The target is prefoldin from Dacrymycetaceae.

Target sequence: MSGLSDDTLHKVLQQIQARTVAAQRELSLVRAQIAASERARKISQLTSGEISALPEGEVVRVYRGVGKMFVQEPRKVMERSLEVQEKDIEEELQALNKKAKRLEDEYQRTQGQLRDIFHSQQQS

Starting binder sequence: SDDPRVVTETFAEGGDTRVIVVHSDDPDLPPIVIVNVPPGEDFDPDDLDLPDNAIVIVKFLPQ

In silico complex, binder last:
């Protein structure tokens, strides 16, 4: 049974609704970031696959842009930088997924609070 | 992959030289250009009008 006054109840409901909207908005942004990082991982994997598919005897030159010119870079240096890049992407995805889970839990918590208030009002 | 946001493009240039461009919507990722050079030919990445941050992989095809 709720013992809240009508004015206090409206303020509590407004606070819970504000937190729900904030959690939903931030979750939408985090999910967009997850999607972008998954695309980056896919591109990194495709690039690594193209380089790895070459036989060791095949002549390959790798260039990286530096200012207005391209500088040759050893194949193994490029392969190593792609491995580091993929590890960085995986770490970012792990952090984003944890943040998404925290936001999902916040959303579920605010929905539970609304449900409890609704049931309290029905018992009056 | 069936993700519509990952695009791999292949361009035919000069009939014998093939250029493959791998890019995404993320501007922080460098474009990756793969060039297949026919036997006996040479290639200079400065001949392409590429962004300053591009990575170019040149494969010299065997005879």
């Amino acid at each position: 049974m709720s013992g809240l006054s009508d004015d206090t109840l409206h303020k509590v409901l407004q606070q819970i609704q504000a937190r729900t909207v904030a959690a939903q908005r931030e979750l939408s942004l985090v999910r967009a970031q997850i999607a972008a990082s998954e695309r980056a991982r896919k591109i990194s994997q495709l690039t690594s696959g193209e380089i790895s598919a070459l036989p060791e005897g095949e002549v390959v030159r790798v260039y990286r842009g530096v200012g207005k010119m391209f500088v040759q870079e050893p194949r193994k240096v490029m392969e190593r930088s792609l491995e580091v890049q993929e590890k960085d992407i995986e770490e970012e995805l792990q952090a984003l997924n944890k943040k998404a889970k925290r936001l999902e839990d916040e959303y579920q918590r605010t929905q539970g609070q609304l449900r409890d208030i609704f049931h309290s009002q029905q018992q009056s | 992959s069936d993700d519509p946001r990952v695009v791999t493009e292949t361009f035919a240039e000069g009939g014998d030289t093939r250029v493959i461009v791998v890019h995404s919507d993320d501007p922080d990722l460098p474009p990756i250009v793969i060039v297949n050079v026919p036997p006996g030919e040479d290639f200079d990445p400065d001949d392409l009008d590429l962004p300053d941050n591009a990575i170019v992989i040149v494969k010299f095809l065997p005879q």

All structures and effects described here are computed, by comparing predicted interfaces, and none is measured.

The first variant is V58Q+L61R. Binder V58, on the fourth strand, pairs its backbone with target R61 and rests against target Y63, while binder L61 grazes target E58. With these mutations, predicted binding comes out weaker than for the starting design, which remains the baseline. The complex cannot be modelled reliably, so the new contacts are unknown. Glutamine may be a poor substitute for valine, which favors strands and offers the tyrosine ring a nonpolar surface.

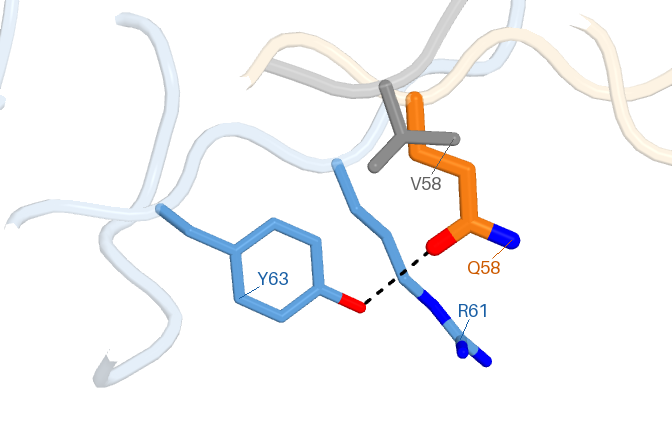
V58Q beside target R61 and Y63, with the old side chain gray, the new one orange and target residues blue. In every panel, a dashed line is a polar contact in that particular model; the text goes by what most predictions agree on, which may be fewer bonds.

F43V shrinks a binder loop residue that has no consistent contact with the target. After this mutation, the binder is predicted to hold on more tightly, and the variant becomes the baseline. The valine only brushes target R61, but binder N53 gains backbone hydrogen bonding to target G67, and binder V56 now meets target Y63. Removing the ring may let the binder settle better along the target's strand.

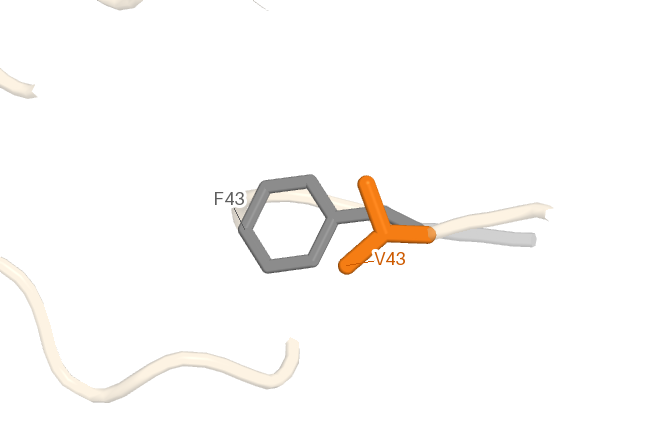
F43V, with no target residue near enough to draw.

L29K+P45K alters two binder loops. L29 lies against A40 and I43 of the target helix, and P45 against the target's Y63 and F70 rings. For predicted binding, the pair is strongly detrimental, and it is dropped. No dependable binding arrangement emerges. Both lysines bring charge to nonpolar patches, a plausible cost that cannot be divided between them.

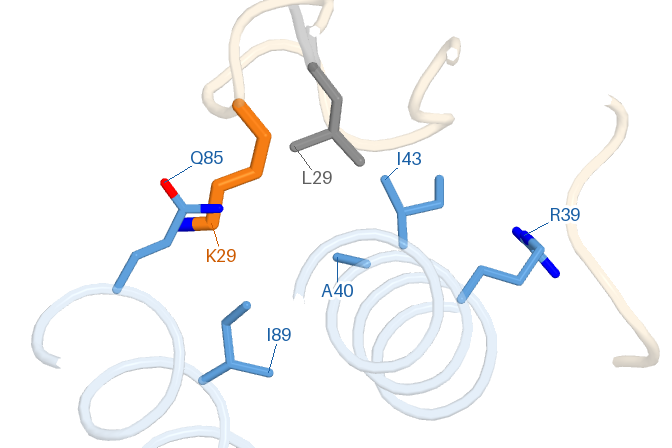
L29K with target R39, A40, I43, Q85 and I89.

In V7I+I32L, binder V7 has no lasting target contact, while I32, on the third strand, touches target I43 and T47. Versus the baseline, this variant is predicted to bind better, and both mutations are kept. L32 retains target T47 and trades I43 for L46, and binder D3 and R5 come against target R39. Leucine's branching may fit the helix surface better, although I7, still off the interface, could contribute indirectly.

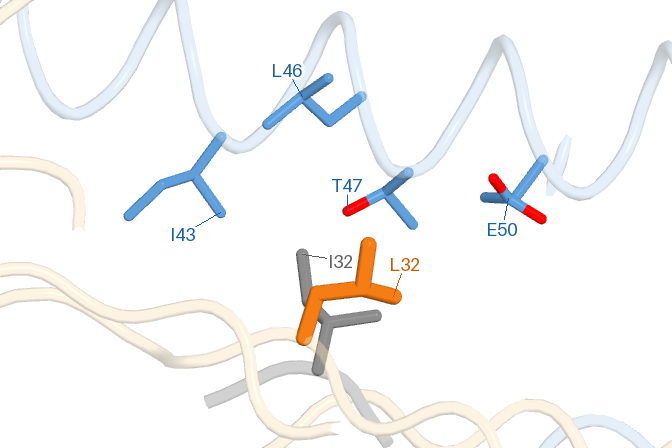
I32L with target I43, L46, T47 and E50.

I20R+D46N changes a second-strand binder residue without stable target contacts and a loop aspartate that hydrogen-bonds to the backbone of target F70. Taken together, the mutations appear to favor binding in the model, and they join the baseline. R20 forms a salt bridge with target E50, while N46 keeps the hydrogen bond and also lies against F70. Either the new charge pair or a neutral amide beside the aromatic residue could explain the gain.

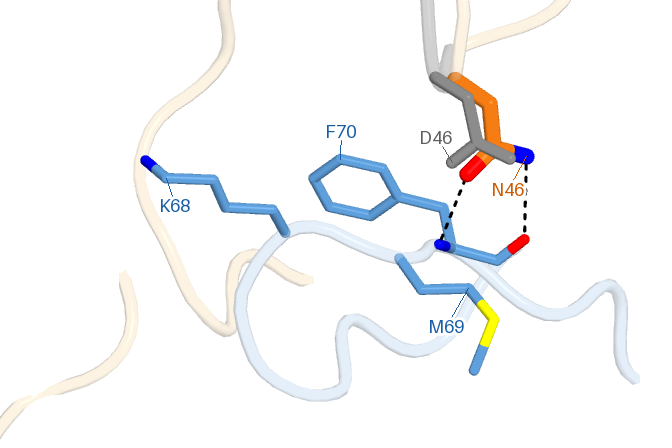
D46N with target K68, M69 and F70.

L29F+L50F replaces two binder leucines, the first touching target R39, A40 and I43, the second target F70. With the pair, computed binding comes out weaker, so the leucines stay. F50 still reaches F70, but F29 loses R39, and binder D3 and V6 slip off the target helix. The rings may be too bulky for these sites.

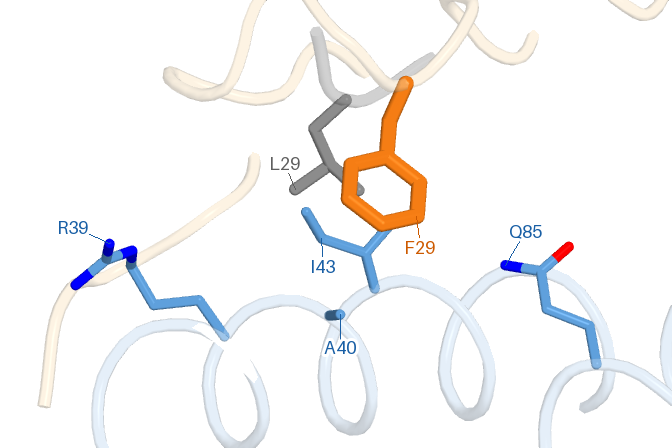
L29F with target R39, A40, I43 and Q85.

L29I+I34V+I55T involves the same binder L29, along with I34, which rests on target E50, and I55, which rests on target M78. After these mutations, the modelled binder grips more tightly, and all three are carried forward. I29 and V34 keep their predecessors' partners, while T55 adds target T47. Threonine preserves the branched shape that suits a strand and may better match this polar neighbor, but its share of the gain is unknown.

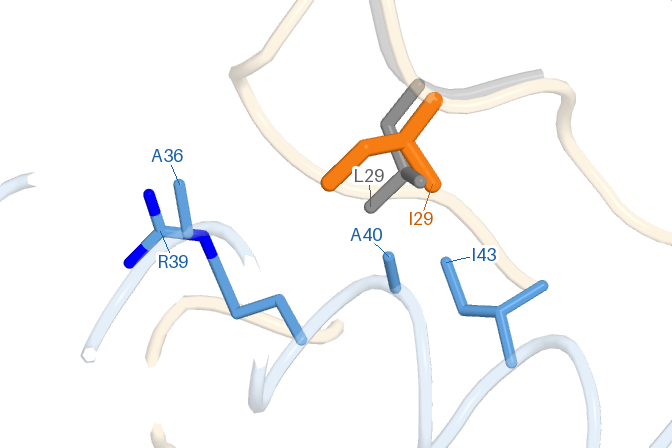
L29I with target A36, R39, A40 and I43.

In D2N+R5D+V22I, binder D2 skims target K42, R5 lies against the like-charged target R39, and V22 lightly touches target I43 and L46. For predicted binding, the set is neutral, and the baseline stands. N2 loses its contact, I22 behaves like valine, and D5 only grazes R39, forming no salt bridge.

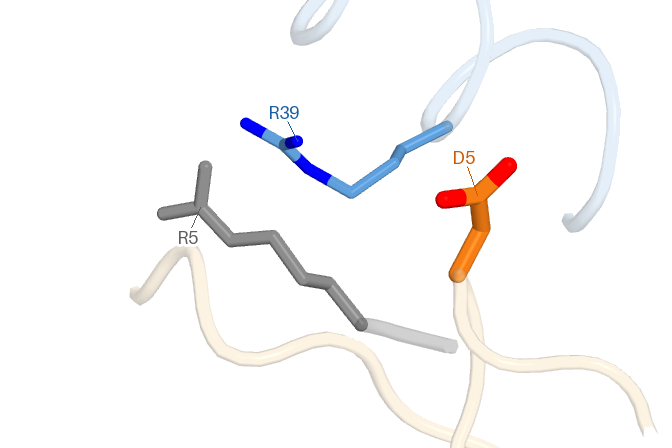
R5D beside target R39.

V22W+V43W+V58F introduces three aromatic side chains. Binder V22 sits at the edge of the target helix, V43 now hydrogen-bonds through its backbone to target R61, and V58 pairs with R61 and touches target Y63. Versus the baseline, the variant is predicted to bind worse and is set aside. W22 meets target L46 and F58 keeps the valine's contacts, but W43 loses the hydrogen bond. Crowding at binder position 43 would agree with the earlier benefit of removing phenylalanine there.

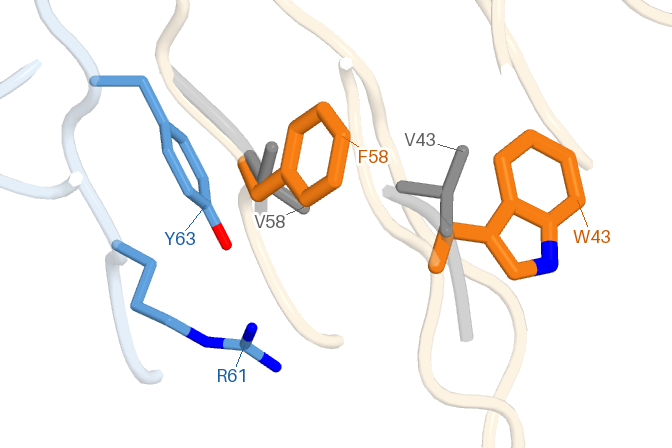
V58F and V43W with target R61 and Y63.

In D3N+N46I+F60R, binder D3 touches target R39, N46 bonds to the backbone of target F70, and F60 pairs with target V59 while covering V59 and R61. Together, the mutations appear to disfavor binding in the model and are not kept. N3 disengages, I46 loses the hydrogen bond, and R60 gives up the strand pairing. Isoleucine has no polar side-chain group, and arginine may be repelled by target R61, so either could be responsible.

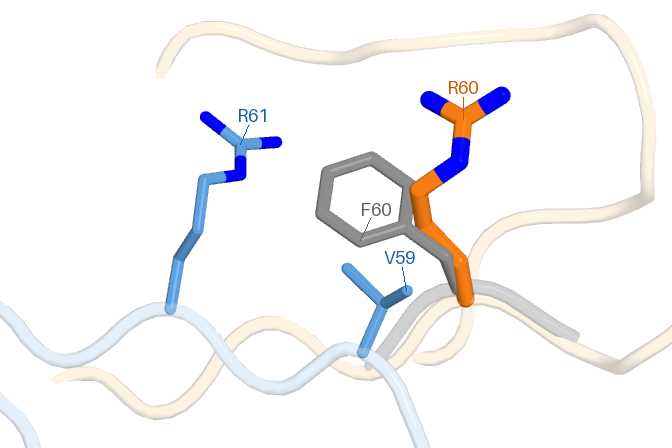
F60R with target V59 and R61.

R5D alone reverses the charge of the binder residue lying against target R39. With it, predicted binding comes out about equal to the baseline, which is retained. D5 makes only glancing contact, and binder V6 shifts from target R39 to I43. Any relief from repulsion may be offset by lost packing.

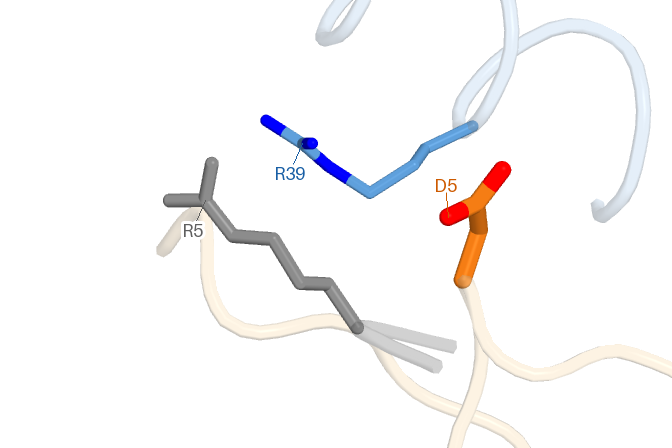
R5D next to target R39.

R5D+V6G also removes the side chain of binder V6, another neighbor of target R39. After both mutations, the binder is expected to hold on about as tightly as the baseline, and neither is adopted. D5 and G6 scarcely reach R39, but binder I7 moves onto target R39 and K42, apparently filling in.

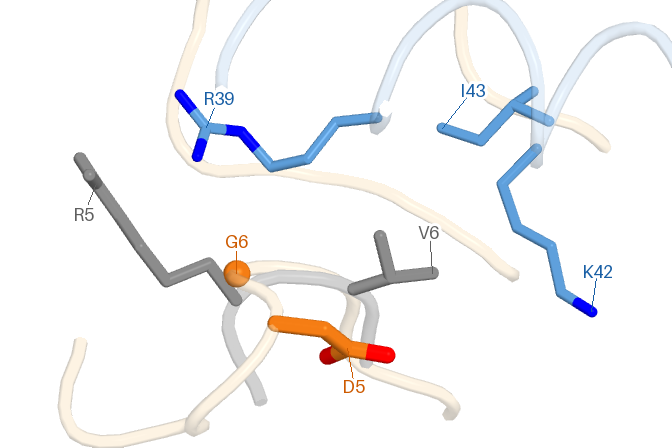
V6G and R5D with target R39, K42 and I43.

G14V+V35I changes a loop residue and a third-strand residue of the binder, neither in regular contact with the target. For computed binding, the pair is neutral, leaving the baseline unchanged. Both new residues stay off the interface, and the binder's N-terminal contacts rearrange without evident benefit.

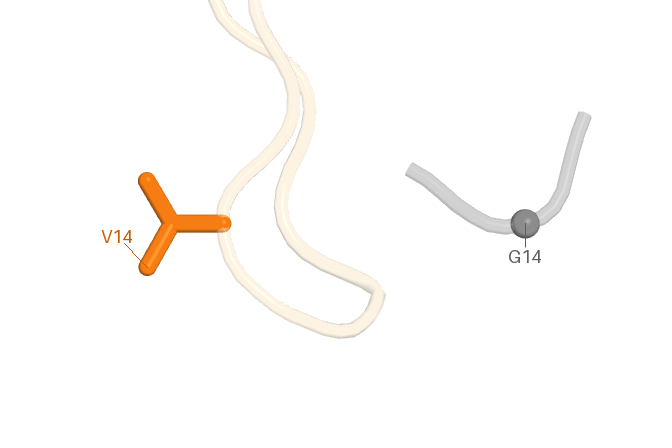
G14V, with the old binder laid onto the new pose and no target residue near enough to draw.

V6G alone strips away the binder valine that touches target R39. Versus the baseline, it is predicted to bind equally well and is not carried forward. Binder D3 and R5 leave R39, and I7 again takes up target R39 and K42, suggesting that these residues are interchangeable as contacts.

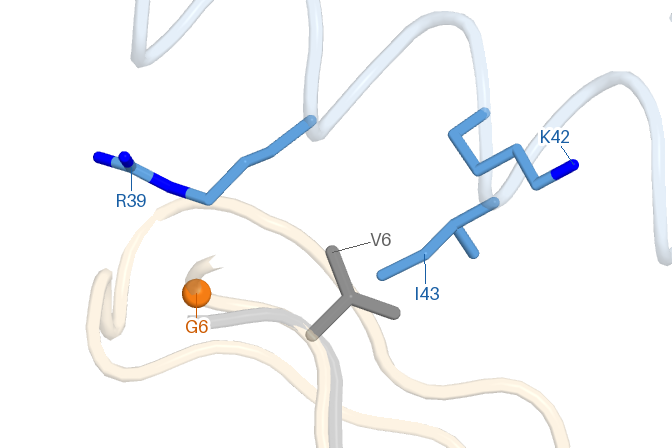
V6G with target R39, K42 and I43.

P4A+V6G combines the loss of that valine with replacement of a binder proline that has no fixed target partner. The combination appears binding-neutral in the model, so the baseline holds. A4 brushes target K42, and binder I7 covers target R39. This segment seems to tolerate extra flexibility.

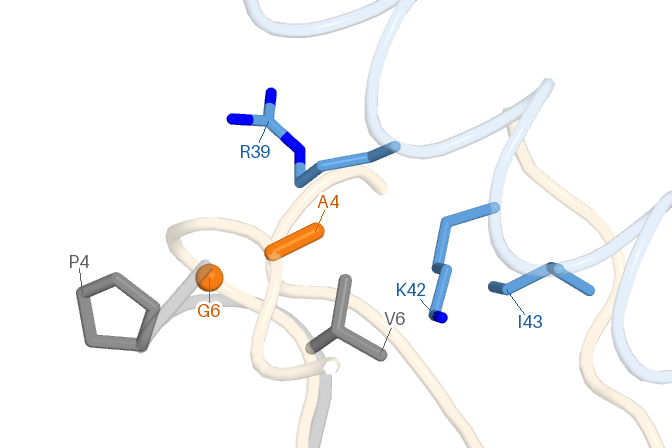
V6G and P4A with target R39, K42 and I43.

In D2F+P45Y, binder D2 grazes target K42 and P45 nestles against target Y63 and F70. With these mutations, predicted binding comes out far weaker, and the variant is discarded. F2 makes no sustained contact, and Y45 hydrogen-bonds to Y63 but loses F70. Since D2 was replaced earlier without penalty, suspicion falls on the loss of proline, whose compact ring probably both shapes the loop and fits the aromatic patch.

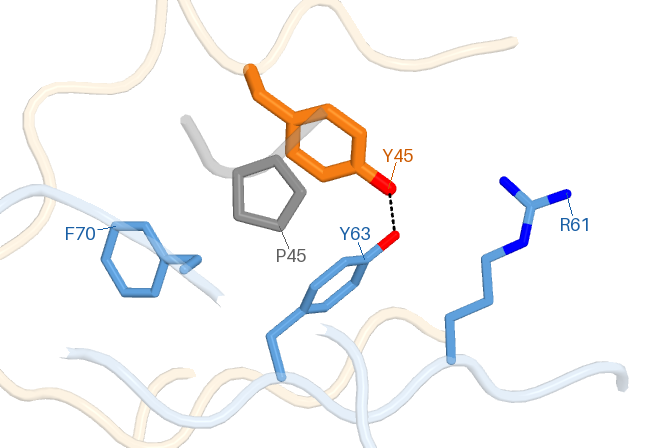
P45Y with target R61, Y63 and F70.

I29L+F60L alters binder I29, against target R39, A40 and I43, and binder F60, against target V59 and R61. After the change, the binder is predicted to hold on about as tightly, and the baseline is kept. L29 has the same partners, and L60 loses R61 but preserves both pairing and packing with V59. Leucine seems sufficient at either site.

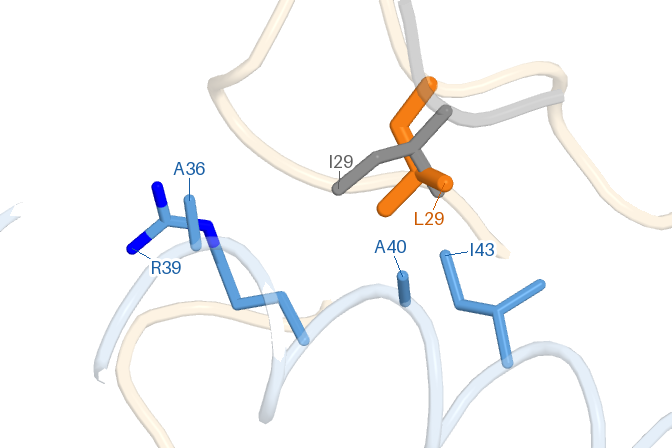
I29L with target A36, R39, A40 and I43.

The best design carries V7I+I20R+L29I+I32L+I34V+F43V+D46N+I55T. It has a confidently modelled interface and is predicted to bind far better than the starting design.

Final binder sequence: SDDPRVITETFAEGGDTRVRVVHSDDPDIPPLVVVNVPPGEDVDPNDLDLPDNATVIVKFLPQ

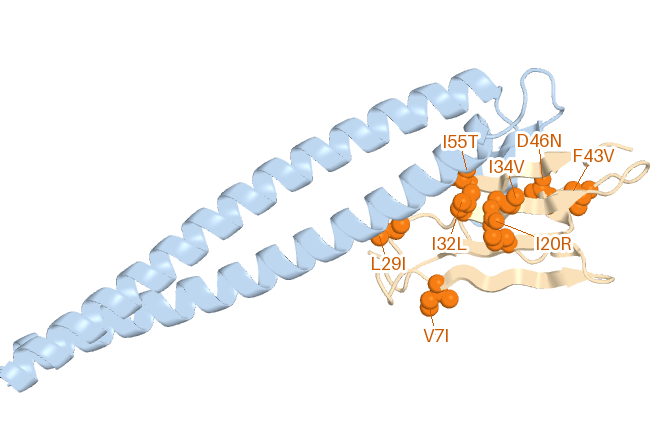
The final complex, with the target pale blue, the binder pale orange and side chains that differ from the start as orange spheres.

The predictions favor a binder whose segment from N53 to F60 pairs backbone to backbone with target V59 through G67. They favor valine at binder position 58 and a nonpolar residue, phenylalanine or leucine, at 60. The target's Y63 and F70 patch is best served by binder P45, V56 and L50, with N46 bonding to the F70 backbone and a small residue at binder 43 near target R61.

Along the target helix, the predictions favor leucine or isoleucine at binder 29, leucine at 32 and threonine at 55. Charges belong where they find partners: binder R20 and K59 with target E50, binder D42 with target R61, and binder D52 with target K68. The binder's N-terminal loop is permissive. The changes to avoid, though mostly seen in combination, are replacing P45, putting charge at binder 29 or 60, removing the polar group at 46, and placing aromatic rings at 29, 43 or 58.